# Minibinder variants against an Actinomycetospora NTF2 family protein

The target is a nuclear transport factor 2 (NTF2) family protein from Actinomycetospora, or possibly one domain of it.

Target sequence: MAHPNEQHVRDLYAAMARRDGRALAKALGPDTRWVVAGRGKLAGTYVGPDAIFDFWRRVAEESGGGLRLSLRDVLANDSRAVALVDVVGTRGEKTLEAPQLVVFEFDRGRVGEARFVYEDQAAYDAFWA

The site lies mostly on strands, where the target's Leu75, Val82, Leu84, Leu101 and Val103 sit among charged residues such as Arg72, Asp73 and Arg80. A 63-residue minibinder covers it with its third and fourth helices.

Starting binder: SVEEYLSMTAEELAEEIRRNPGAPDVIVDELADAIEEGDPAITFESLADKKARLKEALEAVNQ

Modelled complex:
């Protein structure tokens, strides 16, 4: 039997794929932290729904809408989840095809933190340079 | 430890879960910690393999 927080993460990625801002806003709390690793221009910590929506807007602008995220699978318990995400993207002449791992922390039924970890950090840094 | 969980077969995981029903929750926490620490044993492929074994173990326990 899959943990309910597995479905919560699947719903989040589905909402991102269909650009459902209302569903995304419901998944976030006022202090949710979006922790983006690396040395790329979008790296940093984004706090709260407004900053996180600005982050997603900048991702779309910088990639010309050419970035695709596919949730392959997720494991979860009451407080945390680990997501396995395939990433394919283009940005001008650059391409990215590399997985990411995402650690989610939940707070009172909402995402409290998402921390992105890349197996190939250099590829991500180059893509977002 | 995460290394112990990564080495278990689905049958070994099922036995662990029968003895300690909280084991699946601990496994998630240990995997998350290892990922954030950058443990080289944790890769996309090794995690995918372990999720499949955990699913099989949970099905066996519920049988």
């Amino acid at each position: 039997m899959a943990h309910p927080n597995e479905q919560h993460v699947r719903d989040l990625y589905a909402a991102m794929a269909r650009r459902d801002g209302r569903a995304l806003a419901k998944a976030l709390g006022p202090d949710t932290r979006w922790v983006v690793a690396g040395r790329g221009k979008l790296a940093g910590t984004y706090v709260g729904p407004d900053a996180i929506f600005d982050f997603w807007r900048r991702v779309a602008e910088e990639s010309g809408g050419g970035l695709r995220l596919s949730l392959r699978d997720v494991l979860a318990n009451d407080s945390r989840a680990v997501a396995l995400v395939d990433v394919v993207g283009t940005r001008g002449e650059k391409t990215l095809e590399a997985p990411q791992l995402v650690v989610f922390e939940f707070d009172r039924g909402r995402v409290g933190e998402a921390r992105f970890v890349y197996e190939d950090q250099a590829a991500y840094d180059a893509f977002w340079a | 430890s995460v290394e112990e969980y990564l080495s278990m077969t689905a049958e070994e995981l099922a036995e662990e879960i029968r003895r300690n029903p909280g084991a699946p929750d601990v496994i998630v926490d240990e995997l998350a910690d290892a990922i954030e620490e950058g443990d080289p044993a944790i890769t996309f492929e090794s995690l995918a393999d372990k999720k499949a074994r955990l699913k099989e173990a949970l099905e066996a326990v519920n049988q």

All structures and binding effects here are computed, not measured. Each variant is built on and compared with the reference, the best design up to that point.

1. Ile35Val comes out as a predicted gain for binding. In the binder's third helix, valine keeps isoleucine's packing on target Leu101, Val103 and Val117 but loses Val82, and binder Ala32 slips off target Val103. Lost contacts do not explain a gain, though the smaller side chain may fit more easily. Val35 is carried forward.

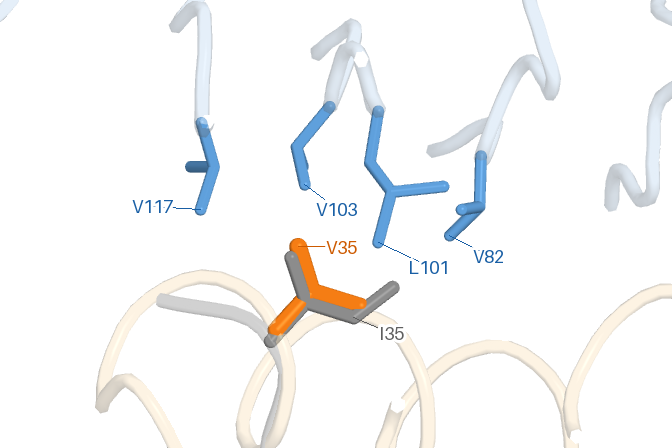
Ile35Val by target Val82, Leu101, Val103 and Val117, with the old side chain gray, the new one orange and target residues blue. Dashes in these pictures mark polar contacts in a single prediction; a bond that most other predictions lack is treated as absent in the text.

2. For Asp29Gln, Glu36Asp and Leu47Asn together, the predicted call is sharply reduced binding, with no reliable pose. In the reference, Asp29 hydrogen-bonds to target Asn77, Glu36 forms salt bridges with target Arg80 and Arg115, and Leu47 packs on target Leu84 and Leu101. Shortening the acid or making the leucine polar could be costly, but the effects cannot be separated.

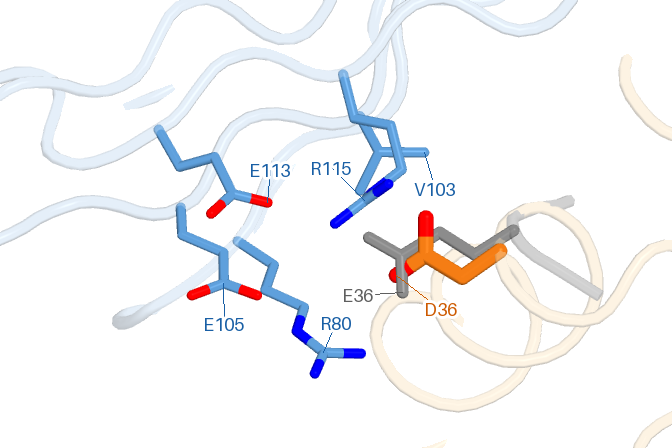
Glu36Asp near target Arg80, Val103, Glu105, Glu113 and Arg115.

3. Ala32Asp renders the binder far less potent in the prediction, and its placement becomes uncertain. The alanine, in the third helix, only grazes target Arg80, Val82 and Val103. A carboxylate probably sits poorly against the two valines.

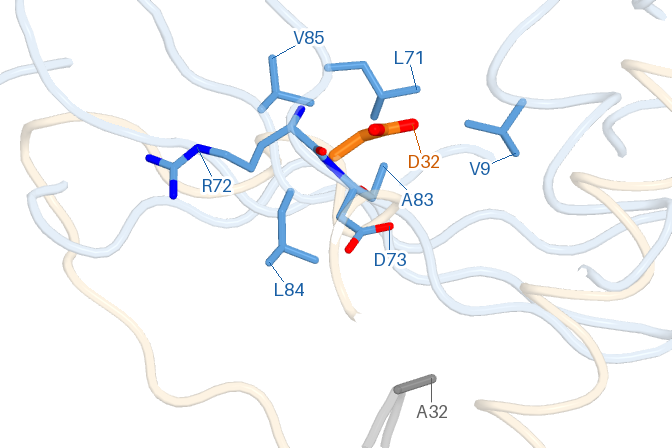
Ala32Asp overlaid on the reference pose, with target Arg72, Asp73, Leu84 and Val85 among the residues drawn.

4. With mutant Ala32Gly, modelled binding is greatly diminished, again without a dependable pose. Alanine's light contacts hardly account for this. Both glycine and aspartate favor helices less than alanine does, so the position may support the helix as well as fill a small space.

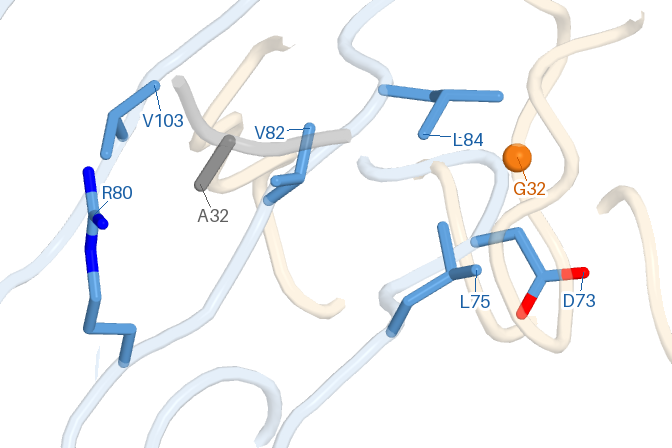
Ala32Gly overlaid on the reference pose, near target Arg80, Val82 and Val103.

5. When Lys51Tyr modifies the fourth helix, predicted affinity holds steady. Lysine forms salt bridges with target Glu6 and Asp73 and hydrogen-bonds to the Val74 backbone. Tyrosine instead packs on target Asp73, Val74, Leu75, Val82 and Leu84 and bonds to the Val82 backbone, while binder Lys55 takes over the Glu6 bridge. The trade seems even, and Lys51 stays.

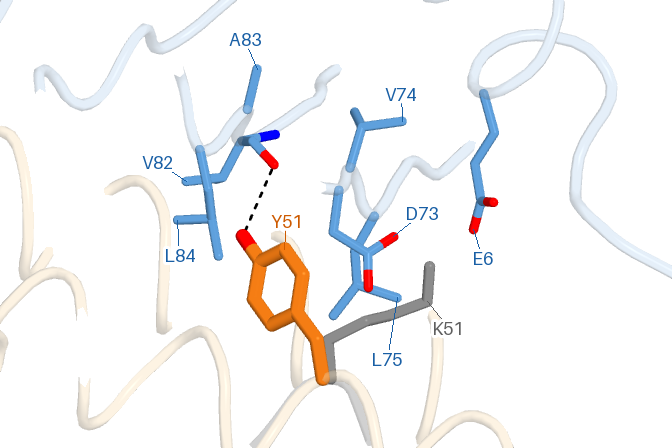
Lys51Tyr among target Glu6, Asp73, Val74, Leu75, Val82 and Leu84.

6. The Phe44Val variant looks like a better binder than the reference in the model. At the start of the fourth helix, valine keeps the packing on target Arg72, Leu84, Pro99 and Leu101 and the backbone hydrogen bond to Glu119. It loses target Val85, but both it and binder Thr43 now pack on Glu119, perhaps because removing the ring lets them settle closer. Val44 is carried forward.

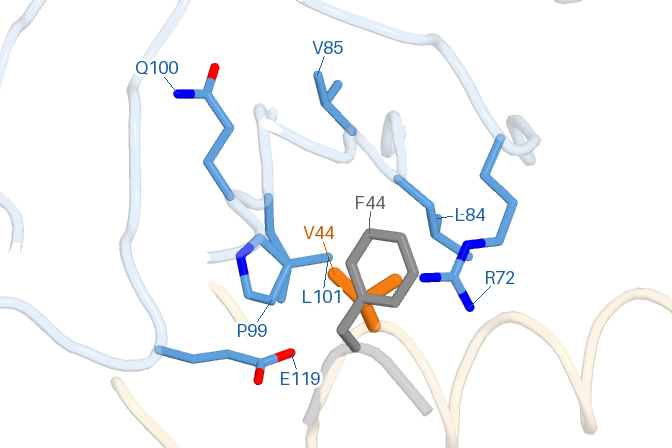
Phe44Val by target Arg72, Leu84, Pro99, Leu101 and Glu119.

7. Val28Ser registers as a large predicted loss for binding and yields no trustworthy pose. The valine, in the third helix, rests on target Leu75, Ala76 and Asn77. Serine is probably too small and polar to cover that patch.

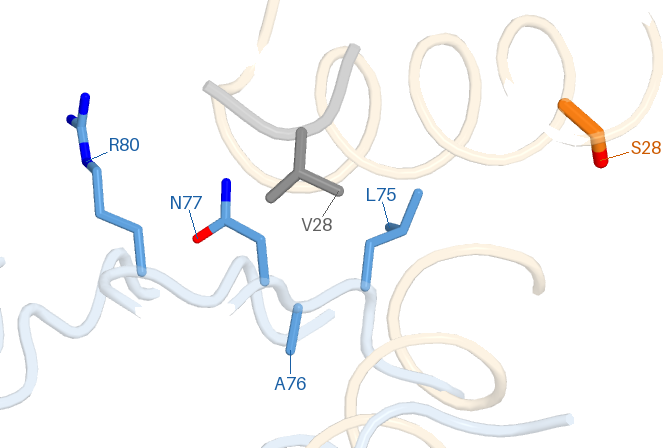
Val28Ser overlaid on the reference pose, beside target Leu75, Ala76 and Asn77.

8. For Ala48Leu, the computed verdict is enhanced binding. Alanine scarcely reaches target Arg72 and Leu84 from the fourth helix, whereas leucine packs on both. Filling this gap apparently outweighs the packing that binder Val44 loses on target Arg72 and Glu119, and binder Leu47 on target Leu101. Leu48 is carried forward.

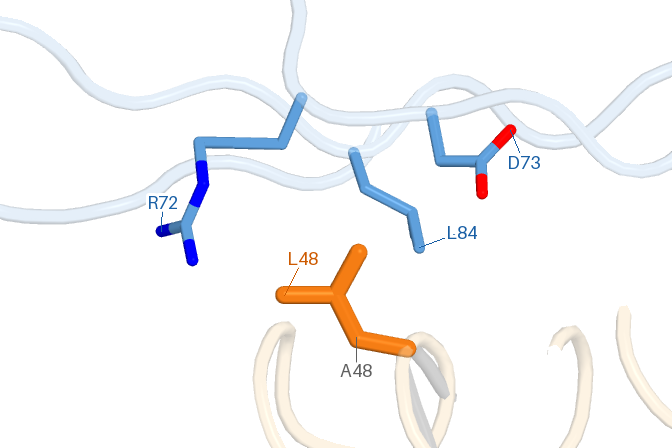
Ala48Leu by target Arg72, Asp73 and Leu84.

9. Val28Phe leaves the binder neither more nor less potent, as modelled. The ring keeps valine's contacts and extends to target Arg80, Ala81 and Val82. Binder Asp29 gains a salt bridge with target Arg80, but binder Glu36 loses its bridge to target Arg115. There seems to be room for bulk without net benefit, so Val28 stays.

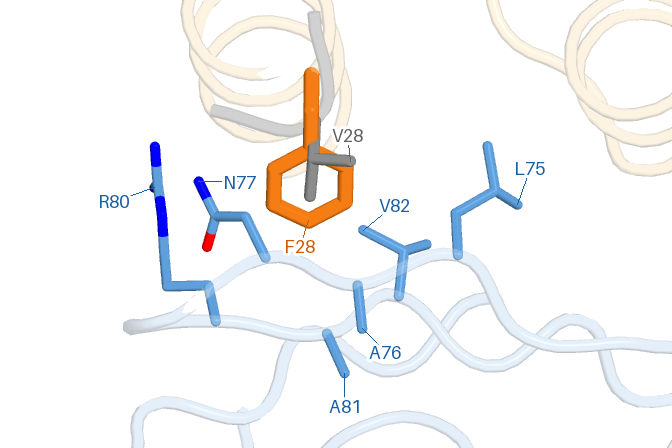
Val28Phe against target Leu75, Ala76, Asn77, Arg80 and Val82.

10. In mutant Val28Glu, predicted binding is diminished. Glutamate still packs on target Leu75, Ala76 and Asn77. The salt bridges shift as they do with phenylalanine, so the likelier cost is a charge on a largely nonpolar patch. Glutamate's longer carbon chain may explain why it fares less badly than serine.

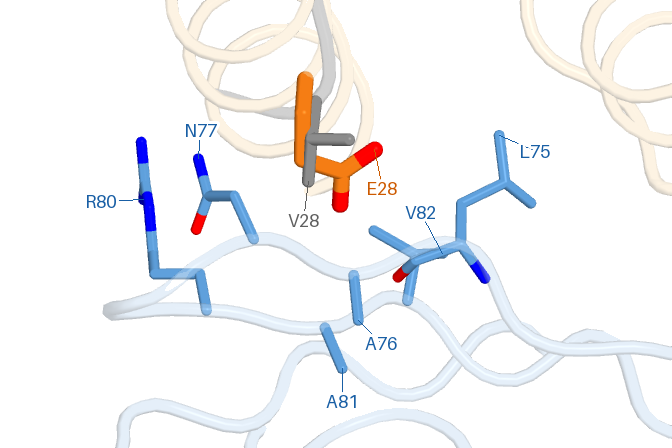
Val28Glu against target Leu75, Ala76, Asn77 and Arg80.

11. When Glu3Arg, Ile42Val and Lys50Tyr are made together, predicted affinity rises. Position 3, in the first helix, has no stable target contact either way, and loop position 42 still just brushes target Leu101. Tyr50, in the fourth helix, packs on target Leu75, where lysine made no lasting contact. Binder Leu47 also gains target Leu75, and binder Ala32 regains target Val103. No single edit can be credited, and all three are carried forward.

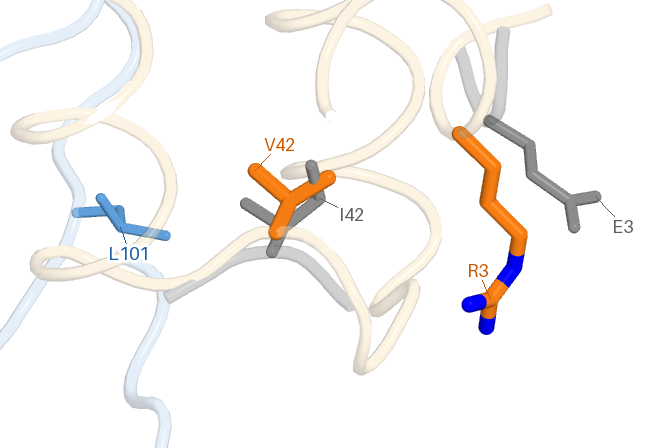
Ile42Val and Glu3Arg, with target Leu101 drawn.

12. The Asp29Gln variant looks, by computation, about as good a binder as the reference. Glutamine keeps the hydrogen bond to target Asn77 and adds one to Ser79, while binder Ala32 loses target Val103. Asp29 stays. Although the reference has changed since variant 2, this points to Glu36Asp, Leu47Asn or both as the trouble there.

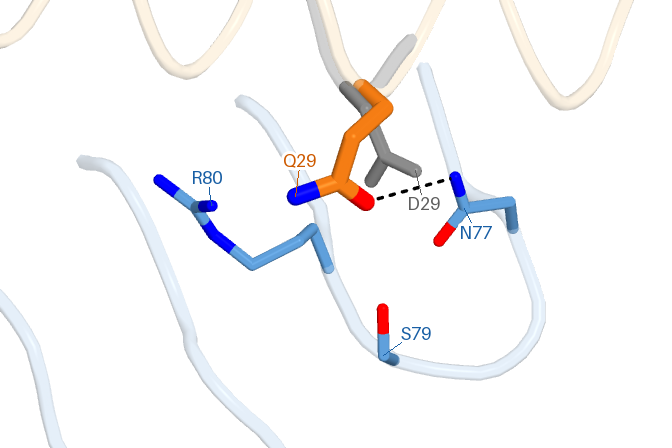
Asp29Gln near target Asn77, Ser79 and Arg80.

13. Val44Asn amounts to a non-event for predicted binding. Asparagine loses valine's packing on target Leu101 but keeps Leu84 and Pro99, and it adds hydrogen bonds to Glu119 and the backbone of Val85 and Gln100. These plausibly repay the cost of burying an amide. Val44 stays.

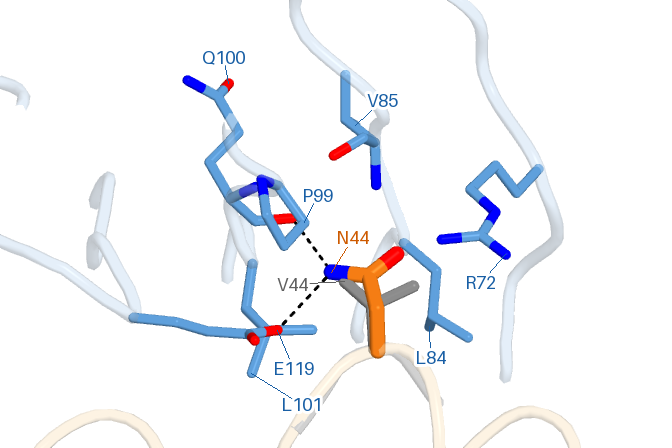
Val44Asn among target Leu84, Val85, Pro99, Gln100, Leu101 and Glu119.

14. For Thr43Ser, the prediction is no real effect on binding. Threonine, in the loop before the fourth helix, packs on target Glu119, while serine only skims Glu119 and Leu101. The methyl group seems to matter little, and Thr43 stays.

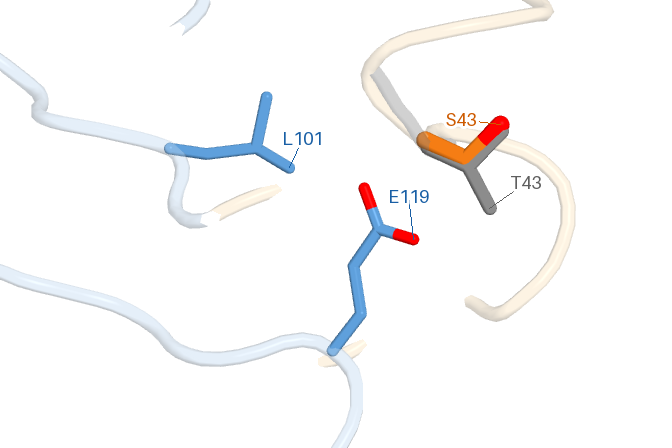
Thr43Ser near target Leu101 and Glu119.

15. Lys55Arg makes the binder about equally potent in the model. This fourth-helix residue swaps packing on target Met1 for a salt bridge with Asp73. That acid already pairs with binder Lys51, so another partner may add little. Lys55 stays.

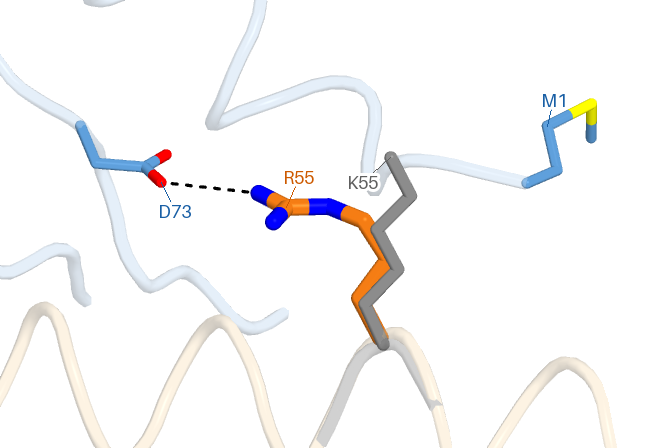
Lys55Arg near target Met1 and Asp73.

16. With mutant Tyr50Leu, computed binding is preserved. Leucine makes no persistent target contact, and target Leu75 loses the packing of both binder Tyr50 and Leu47. Those contacts therefore look dispensable and are a doubtful explanation for the gain in variant 11. Tyr50 stays.

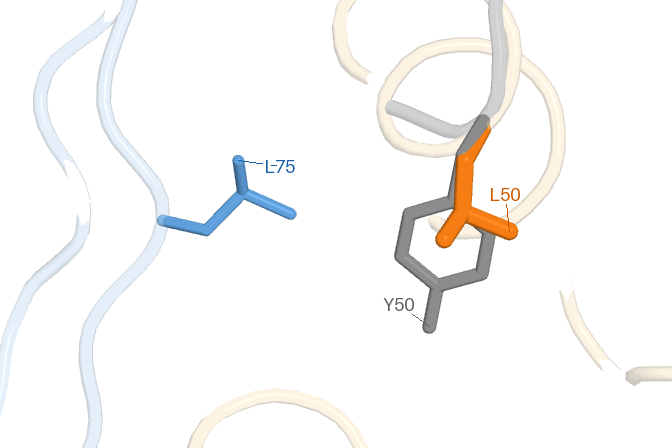
Tyr50Leu beside target Leu75.

17. Once Leu31Glu is introduced, predicted affinity falls steeply and no convincing pose remains. This third-helix leucine makes only glancing contact with target Leu75, too little to explain the drop. It may support the binder's own core, where a charge would be disruptive.

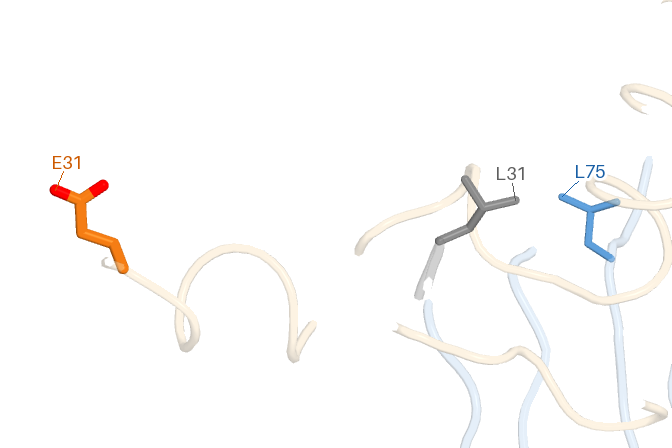
Leu31Glu overlaid on the reference pose, near target Leu75.

18. The variant combining Val35Leu, Val44Phe and Leu47His looks like a far worse binder than the reference in the prediction. Leu35 trades target Val117 for Val82, Phe44 trades target Leu101 for Arg72, and His47 adds target Val82 and Leu101 to Leu75 and Leu84. Binder Thr43 leaves target Glu119, and binder Glu45 loses its salt bridge with target Arg72. Crowding and a polar ring on a hydrophobic surface are plausible causes. Phe44 undoes an earlier gain, but each edit's share is unknown.

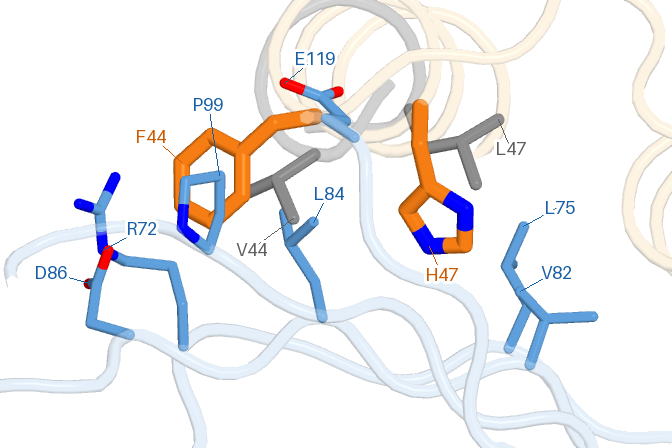
Val44Phe and Leu47His near target Arg72, Leu75, Val82, Leu84, Pro99 and Glu119.

The best design overall is variant 11, which carries Glu3Arg, Ile35Val, Ile42Val, Phe44Val, Ala48Leu and Lys50Tyr. It has a confidently modelled interface and is predicted to bind far better than the start.

Final binder: SVREYLSMTAEELAEEIRRNPGAPDVIVDELADAVEEGDPAVTVESLLDYKARLKEALEAVNQ

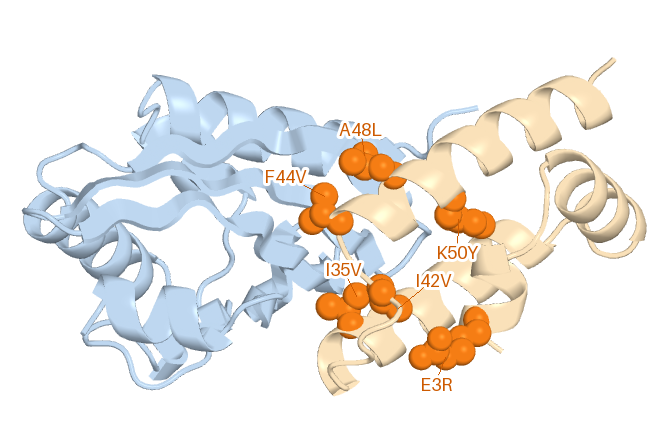
The final complex, with the target pale blue, the binder pale orange and side chains that differ from the start as orange spheres.

The predictions favor a closely fitted nonpolar face on the target's strands. Binder position 28 needs a hydrophobic side chain, valine or phenylalanine, over target Leu75 and Ala76. Position 32 suits alanine, and position 35 suits valine against target Leu101, Val103 and Val117. Position 44 prefers a compact residue, valine or a hydrogen-bonded asparagine, and leucine at 48 fills the space by target Arg72 and Leu84.

Binder Leu47 and Glu36, the latter bridging target Arg80 and Arg115, seem worth keeping, although neither is tested alone. Positions 29, 43, 50, 51 and 55 tolerate the replacements tried, without benefit. The predictions argue against acids at 28, 31 and 32, serine at 28, glycine at 32, and added bulk at 35 and 44 combined with histidine at 47.